# Editing a nanobody against peptidase M15

Target, bacterial peptidase M15: MATRISEHFLREEFACNHCGELPYDPPRQLLEILEDLRAEFDSPVIITSGYRCPIHNRNVGGVKHSRHLEGDAADVKVKGVDPHDVYVFLDQRVGSLGGVGKYNSFTHVDTRGARARW

Starting nanobody, numbered sequentially along the chain: DVQLQESGGGLVQAGGSLRLSCAASGSISDFLLLGWWRQAPGKEREFVARIDFDGDTQLADSVKGRFTISIDSAENTLALQMNRLKPEDTAVYYCFALDEDFYWGQGTQVTVSS

A model of the two together, with the target as the first chain:
């Protein structure tokens, strides 16, 4: 049963891909960033990874202090949009609010409260 | 509204295989995300596998190497091939699909006997 937590996002999209748990909803700040991403490209945004439980984070090679463990991070794709263009937008939109990471098939964003880029 | 219907569940011996199918009332290729969850008695729902609009897949760690998720365009179905089944895989398996909302099927029982 799906629970809507913002205009275009459902709670279930952020659940751990290993255990299916989501201890708490993503921070409002993260959801606002994701909604702005959706609006910028006028195209659906998919959450490829949200919260990661400790077991899952270890299994995917995540760092010990991954923001996915804290539930304030999301790996995302935008339908029909190159991950580089997603990165460029999020880099500007997020500023010093958090981290943005570029990968071949997705983009990482979080609200860690400090600028981080990779 | 989208209707999802699972099939292919049943009883199988440990080490055996089953293939689950999920039919949708519309074109299965139109969804942003398709996948499978499962729930064993007395346990929380557990993610199993998903496939997105790019064809990229993710599988739960507990099933990697044993399960394969795919879309059969000819049959307009989502499939889950389950090999080397274990008693721990015993659960009701639910198909899900995402477009603007999540849709869930009614589930199909898979029972793996030791």
């Amino acid at each position: 049963m799906a629970t809507r937590i913002s205009e275009h996002f459902l709670r279930e999209e952020f659940a751990c891909n290993h255990c299916g748990e989501l201890p708490y909803d993503p921070p409002r700040q993260l959801l606002e960033i994701l909604e702005d991403l959706r609006a910028e490209f006028d195209s659906p945004v998919i959450i490829t990874s949200g919260y990661r439980c400790p077991i899952h984070n270890r299994n995917v090679g995540g760092v010990k202090h991954s923001r996915h463990l804290e539930g304030d991070a999301a790996d995302v794709k935008v339908k029909g949009v190159d991950p580089h263009d997603v990165y460029v937008f999020l880099d500007q939109r997020v500023g010093s609010l958090g981290g943005v990471g570029k990968y071949n098939s997705f983009t990482h964003v979080d609200t860690r409260g400090a600028r981080a880029r990779w | 509204d989208v209707q999802l219907q699972e099939s292919g569940g049943g009883l199988v011996q440990a080490g055996g295989s089953l293939r689950l199918s999920c039919a949708a009332s519309g074109s299965i290729s139109d969804f942003l995300l398709l996948g499978w969850w499962r729930q064993a008695p007395g346990k929380e729902r557990e993610f199993v596998a998903r496939i997105d609009f790019d064809g990229d897949t993710q599988l739960a760690d507990s099933v990697k190497g044993r399960f394969t998720i795919s879309i059969d365009s000819a049959e307009n179905t989502l499939a889950l091939q389950m090999n080397r089944l274990k008693p721990e895989d015993t659960a009701v398996y639910y198909c899900f699909a995402l477009d603007e909302d999540f849709y869930w099927g009614q589930g199909t029982q898979v029972t793996v006997s030791s």

All structures and binding effects here are computed, and only experiments could confirm them.

1. The F53Y/F102H mutant ranks lower than the starting nanobody. Phe53 in CDR2 originally lies against target Ile46 and Lys79, and Phe102 in CDR3 against target Leu10, Glu12 and Glu13. Both replacements make a ring more polar, which may suit these contacts less well, but the mutant cannot be placed reliably enough to tell.

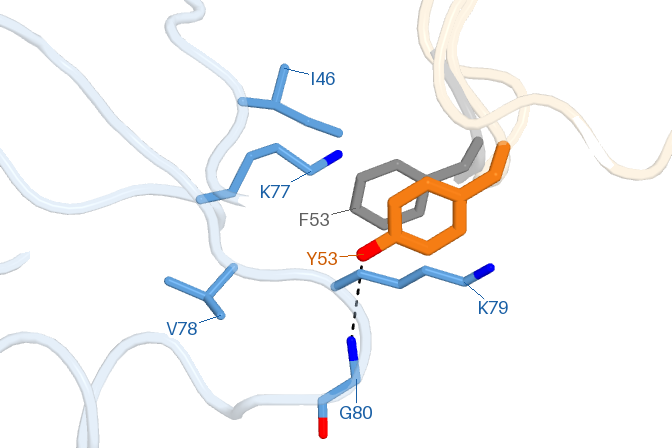
F53Y is shown near target Ile46, Lys77 and Lys79, with the old side chain gray, the new one orange and target residues blue. Throughout, dashed lines are the polar contacts of just the one model drawn; the text follows the consensus of the predictions, so the two can differ.

2. L32W/D54E is expected to hurt binding. In the starting design, CDR1's Leu32 rests on target Pro44 and Ile46, while CDR2's Asp54 forms a salt bridge with target Lys77. Tryptophan adds bulk and glutamate adds length, so crowding is possible, though the mutant's position on the target is uncertain.

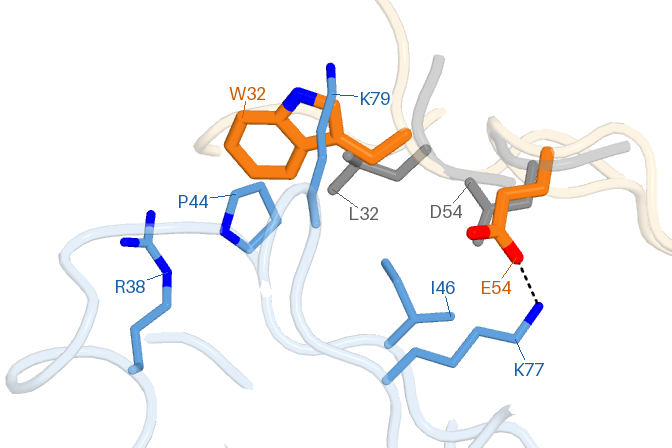
L32W/D54E is shown with target Pro44, Ile46, Lys77 and Lys79.

3. Predicted binding is weaker with D54S/Q58N, both in CDR2. Uncharged Ser54 only grazes target Lys77, where aspartate made a salt bridge. The shorter Asn58 gives up glutamine's faint contact with target Asn17 and Thr48. The lost charge pair is the likelier cause.

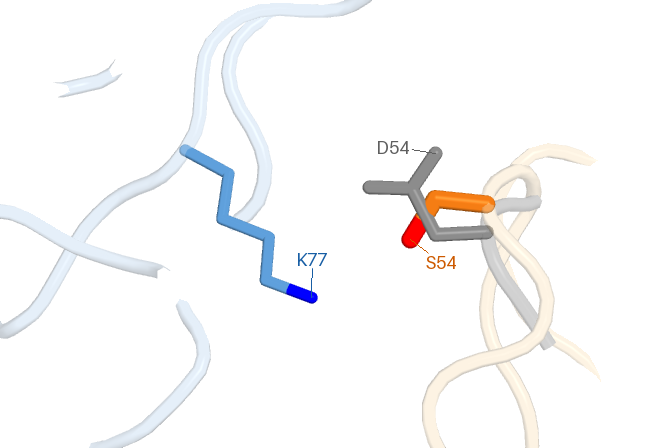
D54S is shown beside target Lys77.

4. F53E/F102H is predicted to be very damaging, and no dependable binding geometry emerges. It shares F102H with the first mutant yet fares worse, which points to glutamate suiting position 53 less well than tyrosine. A carboxylate is probably a poor substitute for a ring beside target Ile46, even with target Lys79 nearby.

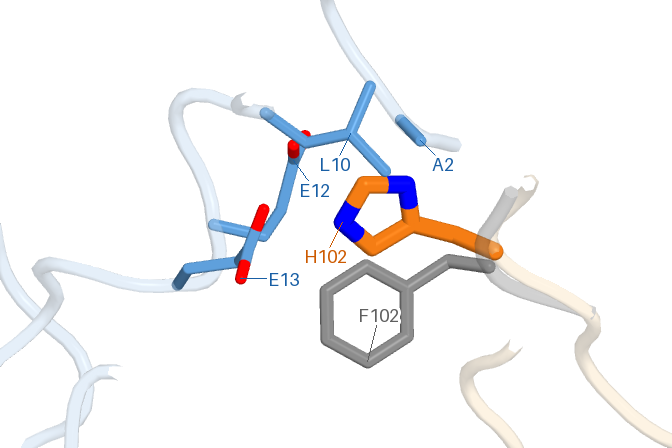
F102H is shown near target Leu10, Glu12 and Glu13, with the mutant laid onto the earlier design's pose.

5. The D52Y/L98I mutant ranks lower. In CDR2, Tyr52 trades aspartate's salt bridge with target Lys77 for packing against Ile46, Thr48 and Lys77. In CDR3, Ile98 no longer keeps leucine's contact with target Glu13, and the binder's Phe102 loses that residue too. Weaker CDR3 packing may outweigh what the new ring adds.

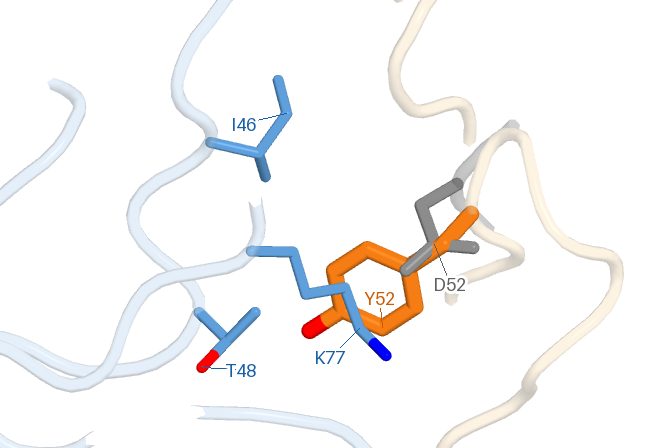
D52Y is shown with target Ile46, Thr48 and Lys77.

6. D52F/L98F is expected to help, and it replaces the starting design as the running best. Phe52 gives up the salt bridge and covers target Ile46, Thr48 and Lys77, as tyrosine did, but Phe98 preserves the contact with target Glu13. The binder's Leu32 also reaches target Lys79, and its Phe53 reaches Lys77. Broader packing could explain the gain, although neither edit can be credited alone.

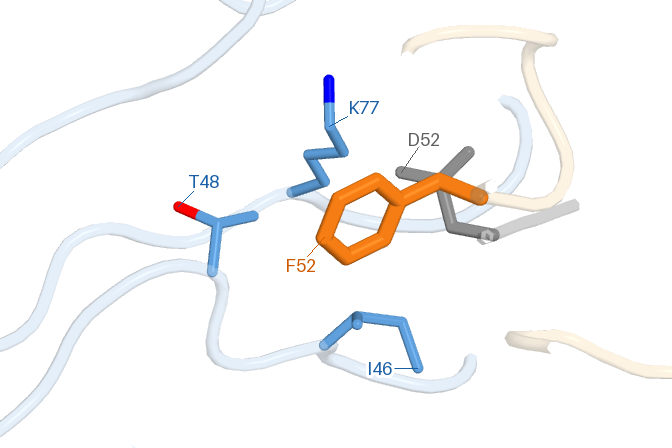
D52F is shown with target Ile46, Thr48 and Lys77.

7. With F52R/E100L, predicted binding is much weaker than for the running best, and the complex is too uncertain to interpret. Arginine puts a positive charge where Phe52 lay against target Lys77, which could cause repulsion. CDR3's Glu100 hydrogen-bonded to target Arg4 through its backbone. Leucine could in principle do the same, but it removes a negative charge near that arginine.

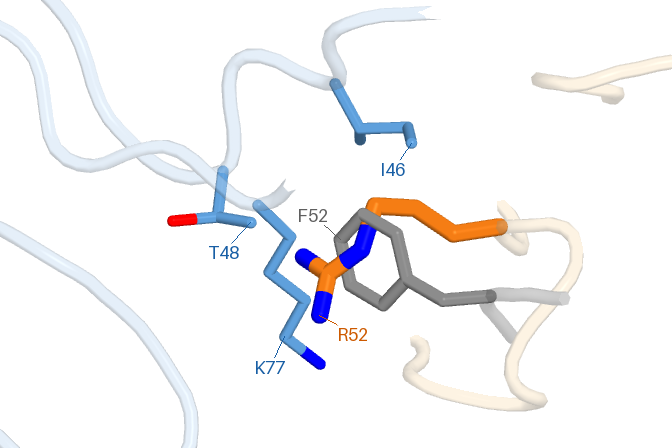
F52R is shown near target Ile46, Thr48 and Lys77.

8. D54E/F102V is predicted to be damaging. Glu54 retains the salt bridge with target Lys77, although the binder's Phe53 loses contact with that lysine. Val102 touches only target Glu12, whereas phenylalanine spanned Leu10 and Glu13. The smaller side chain seems unable to cover the same surface, and the longer acid may also unsettle CDR2.

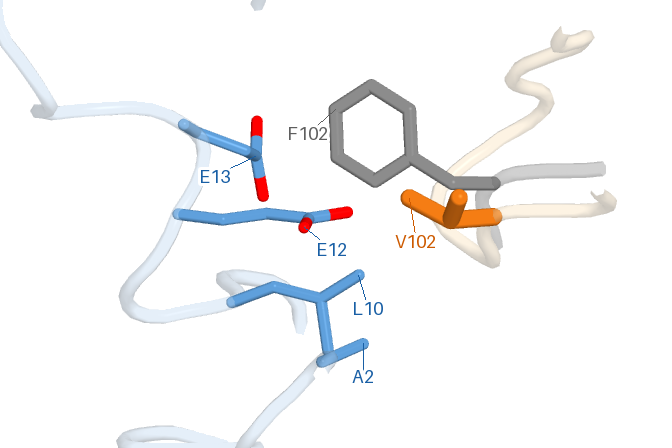
F102V is shown with target Leu10, Glu12 and Glu13.

9. L34M/F53W is predicted to be tolerated, ranking about level with the running best, and is not carried forward. Position 34 in CDR1 has no lasting target contact as either leucine or methionine. Trp53 keeps phenylalanine's contacts with target Ile46, Lys77 and Lys79 and adds Val78. There appears to be room for a larger ring, without a net benefit in this pairing.

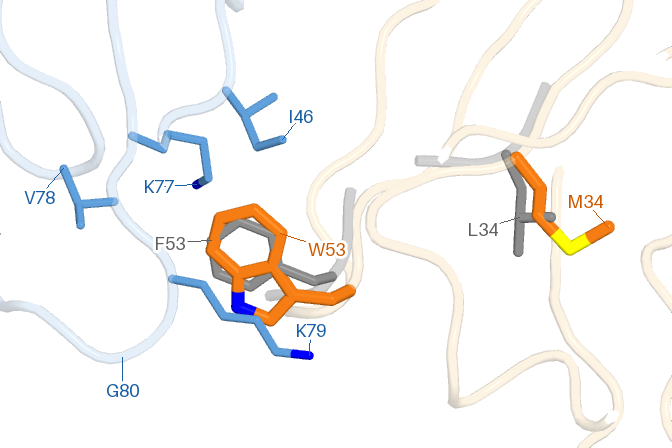
L34M/F53W is shown with target Ile46, Lys77, Val78 and Lys79.

10. The L32I/D54E mutant ranks far lower. Ile32 still meets target Pro44, Ile46 and Lys79, and Glu54 still forms a salt bridge with target Lys77. However, the binder's residues 52, 53 and 54 all stop packing against that lysine. The edits look conservative, but branching nearer the backbone or lengthening an acid may disturb the fit of neighboring residues.

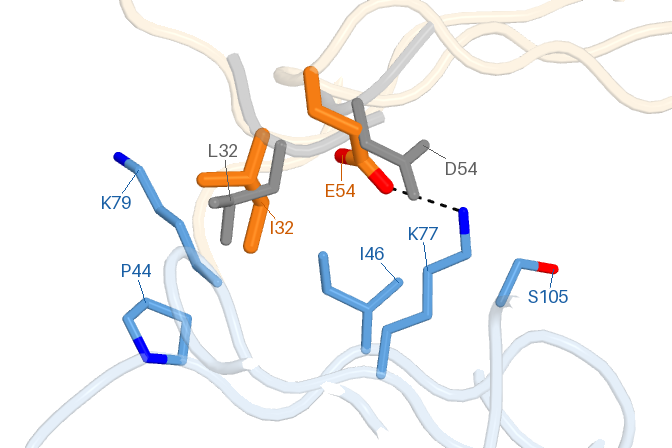
L32I/D54E is shown with target Pro44, Ile46, Lys77 and Lys79.

11. D56Y/F98L is expected to hurt considerably. In CDR2, Tyr56 still lies against target Lys77 but lacks aspartate's salt bridge to it and its hydrogen bond to target Ser105. The binder's Phe52 and Phe53 also lose the lysine. Leu98 keeps touching target Glu13, so the visible damage centers on CDR2, though removing the ring at 98 may contribute.

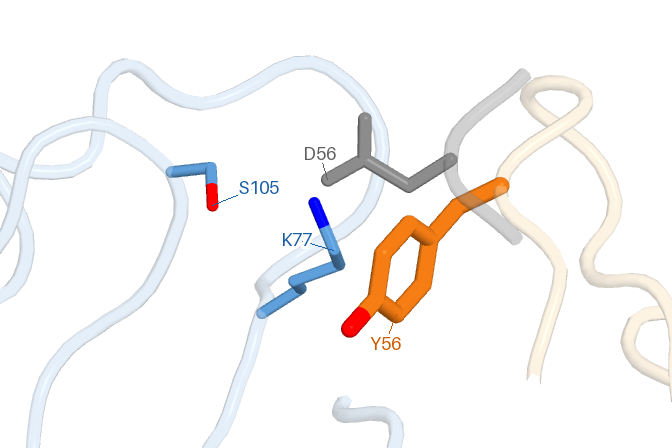
D56Y is shown with target Lys77 and Ser105.

12. Predicted binding is far weaker for F52Q/F53L. The two phenylalanines together covered target Ile46, Thr48, Lys77 and Lys79. Gln52 only brushes Ile46 and Lys77, and Leu53 makes no persistent contact. Without either ring, or an acid at 52 to pair with the lysine, this part of CDR2 seems to have little hold.

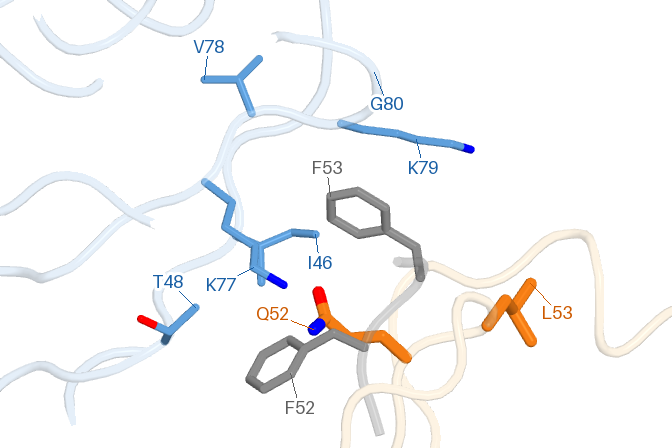
F52Q/F53L is shown with target Ile46, Thr48, Lys77 and Lys79.

13. F98K/E100D ranks lower. Lys98 keeps phenylalanine's contact with target Glu13 and adds a salt bridge to it, while Asp100 preserves the backbone hydrogen bond to target Arg4. These contacts do not explain the drop. One possibility is that an exposed charge pair, competing with water, is worth less than an aromatic surface.

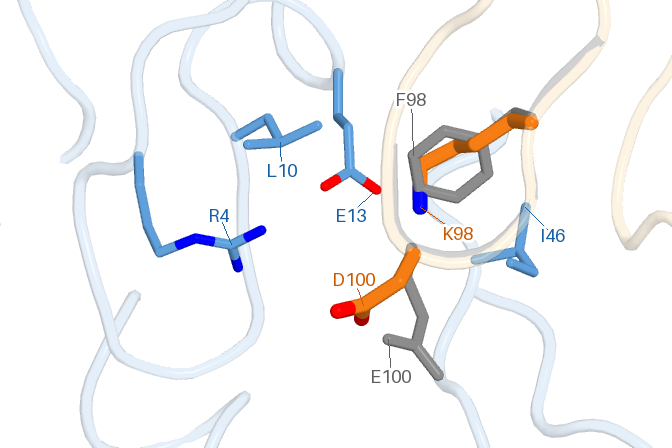
F98K/E100D is shown with target Arg4, Leu10 and Glu13.

14. L32V/F52V is predicted to be highly damaging, and the mutant has no reliable placement. Leu32 and Phe52 both lay against target Ile46, with Pro44 and Thr48 among their other partners. Valine is hydrophobic too, but it may be too short to cover this strand from these positions.

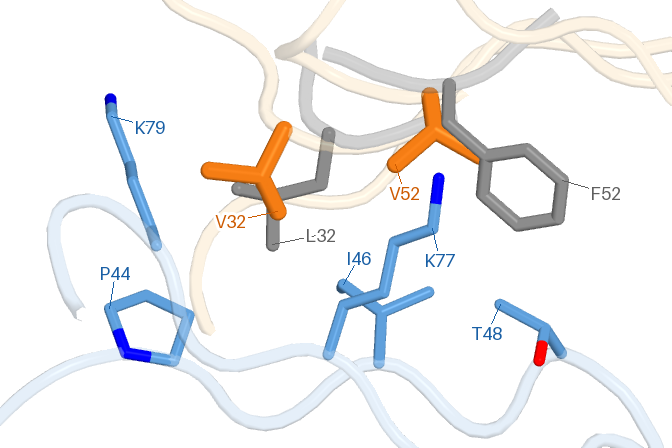
L32V/F52V is shown near target Pro44, Ile46, Thr48 and Lys77.

15. F98R/F102T is expected to hurt. Arg98 adds a salt bridge to target Glu13 and reaches target Leu10. Thr102 hydrogen-bonds to target Glu12 but abandons phenylalanine's packing against Leu10 and Glu13. As with Lys98, complementary polar contacts seem not to repay the loss of aromatic side chains, despite the acidity of this patch.

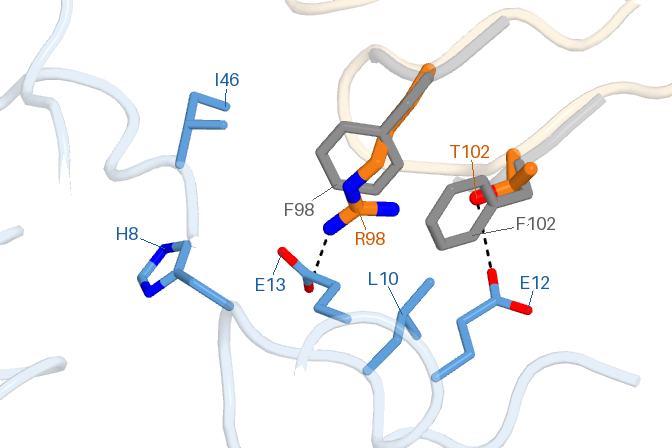
F98R/F102T is shown with target Leu10, Glu12 and Glu13.

16. The F52S/F102R mutant ranks far below the running best. Serine removes the ring that covered target Ile46, Thr48 and Lys77, and arginine replaces the one beside target Leu10 and Glu13. Both patches probably lose packing, but the modelled complex is too doubtful to show whether Arg102 finds an acidic partner.

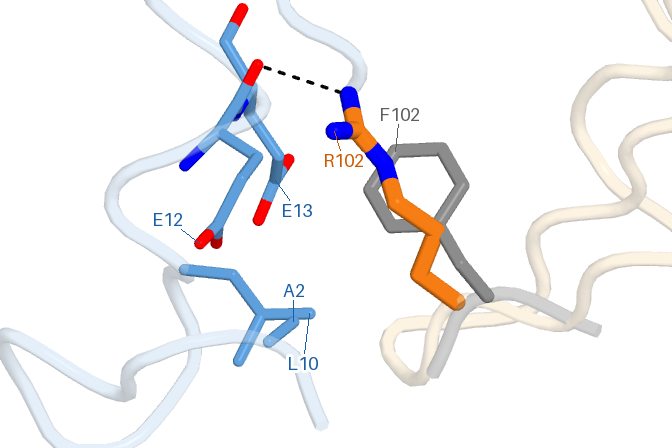
F102R is shown near target Leu10, Glu12 and Glu13.

17. L34M/F52D is predicted to be advantageous and becomes the running best. Asp52 restores the salt bridge with target Lys77 while still touching Ile46. Met34 makes no sustained target contact, but the neighboring Leu33 now reaches target Ile46, and the binder's Arg50 regains a hydrogen bond to the backbone of target Ile47. Methionine may act indirectly through loop shape, though the two edits are not separated here. The result suggests that the earlier gain from D52F/L98F did not require Phe52.

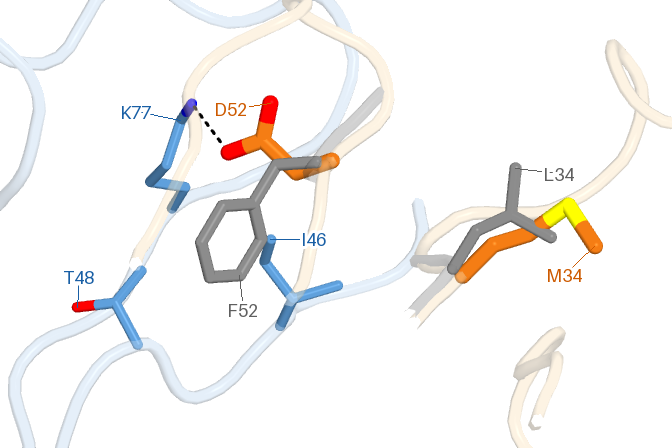
L34M/F52D is shown with target Ile46, Thr48 and Lys77.

The best design overall is this last mutant, which differs from the start only by L34M/L98F. Its predicted binding is much stronger than the starting nanobody's, and its modelled interface is moderately confident.

Final nanobody: DVQLQESGGGLVQAGGSLRLSCAASGSISDFLLMGWWRQAPGKEREFVARIDFDGDTQLADSVKGRFTISIDSAENTLALQMNRLKPEDTAVYYCFAFDEDFYWGQGTQVTVSS

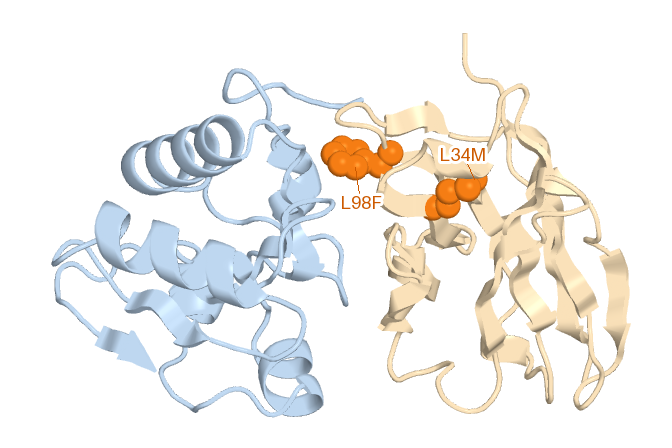
The whole final complex is shown with the target pale blue, the binder pale orange and the side chains that differ from the start as orange spheres.

The predictions favor a binder that surrounds target Lys77 with short acids, namely Asp52, Asp54 and Asp56, although phenylalanine also works at 52. Around target Ile46, they favor hydrophobic cover from Leu32 and Leu33 and a ring at 53, either phenylalanine or tryptophan. At target Leu10, Glu12 and Glu13, the preferred binder residues are Phe98 and Phe102. Met34 belongs to the best combination without binding directly in the model.

In the final model, the binder's Glu100 and Asp101 pair with target Arg38 and Arg4, respectively, and its Arg50 and Gln58 hydrogen-bond to the backbone of target Ile47 and Thr48. Framework residues Trp37, Phe47 and Asp61 also contribute contacts, but they were never varied.

The predictions argue against swapping the CDR3 rings for small or positively charged side chains, replacing Leu32, lengthening Asp54, removing the acid at 54 or 56, or placing a basic or small uncharged residue at 52. Because every mutant carries paired edits, these preferences are firmer for the combinations than for any single residue.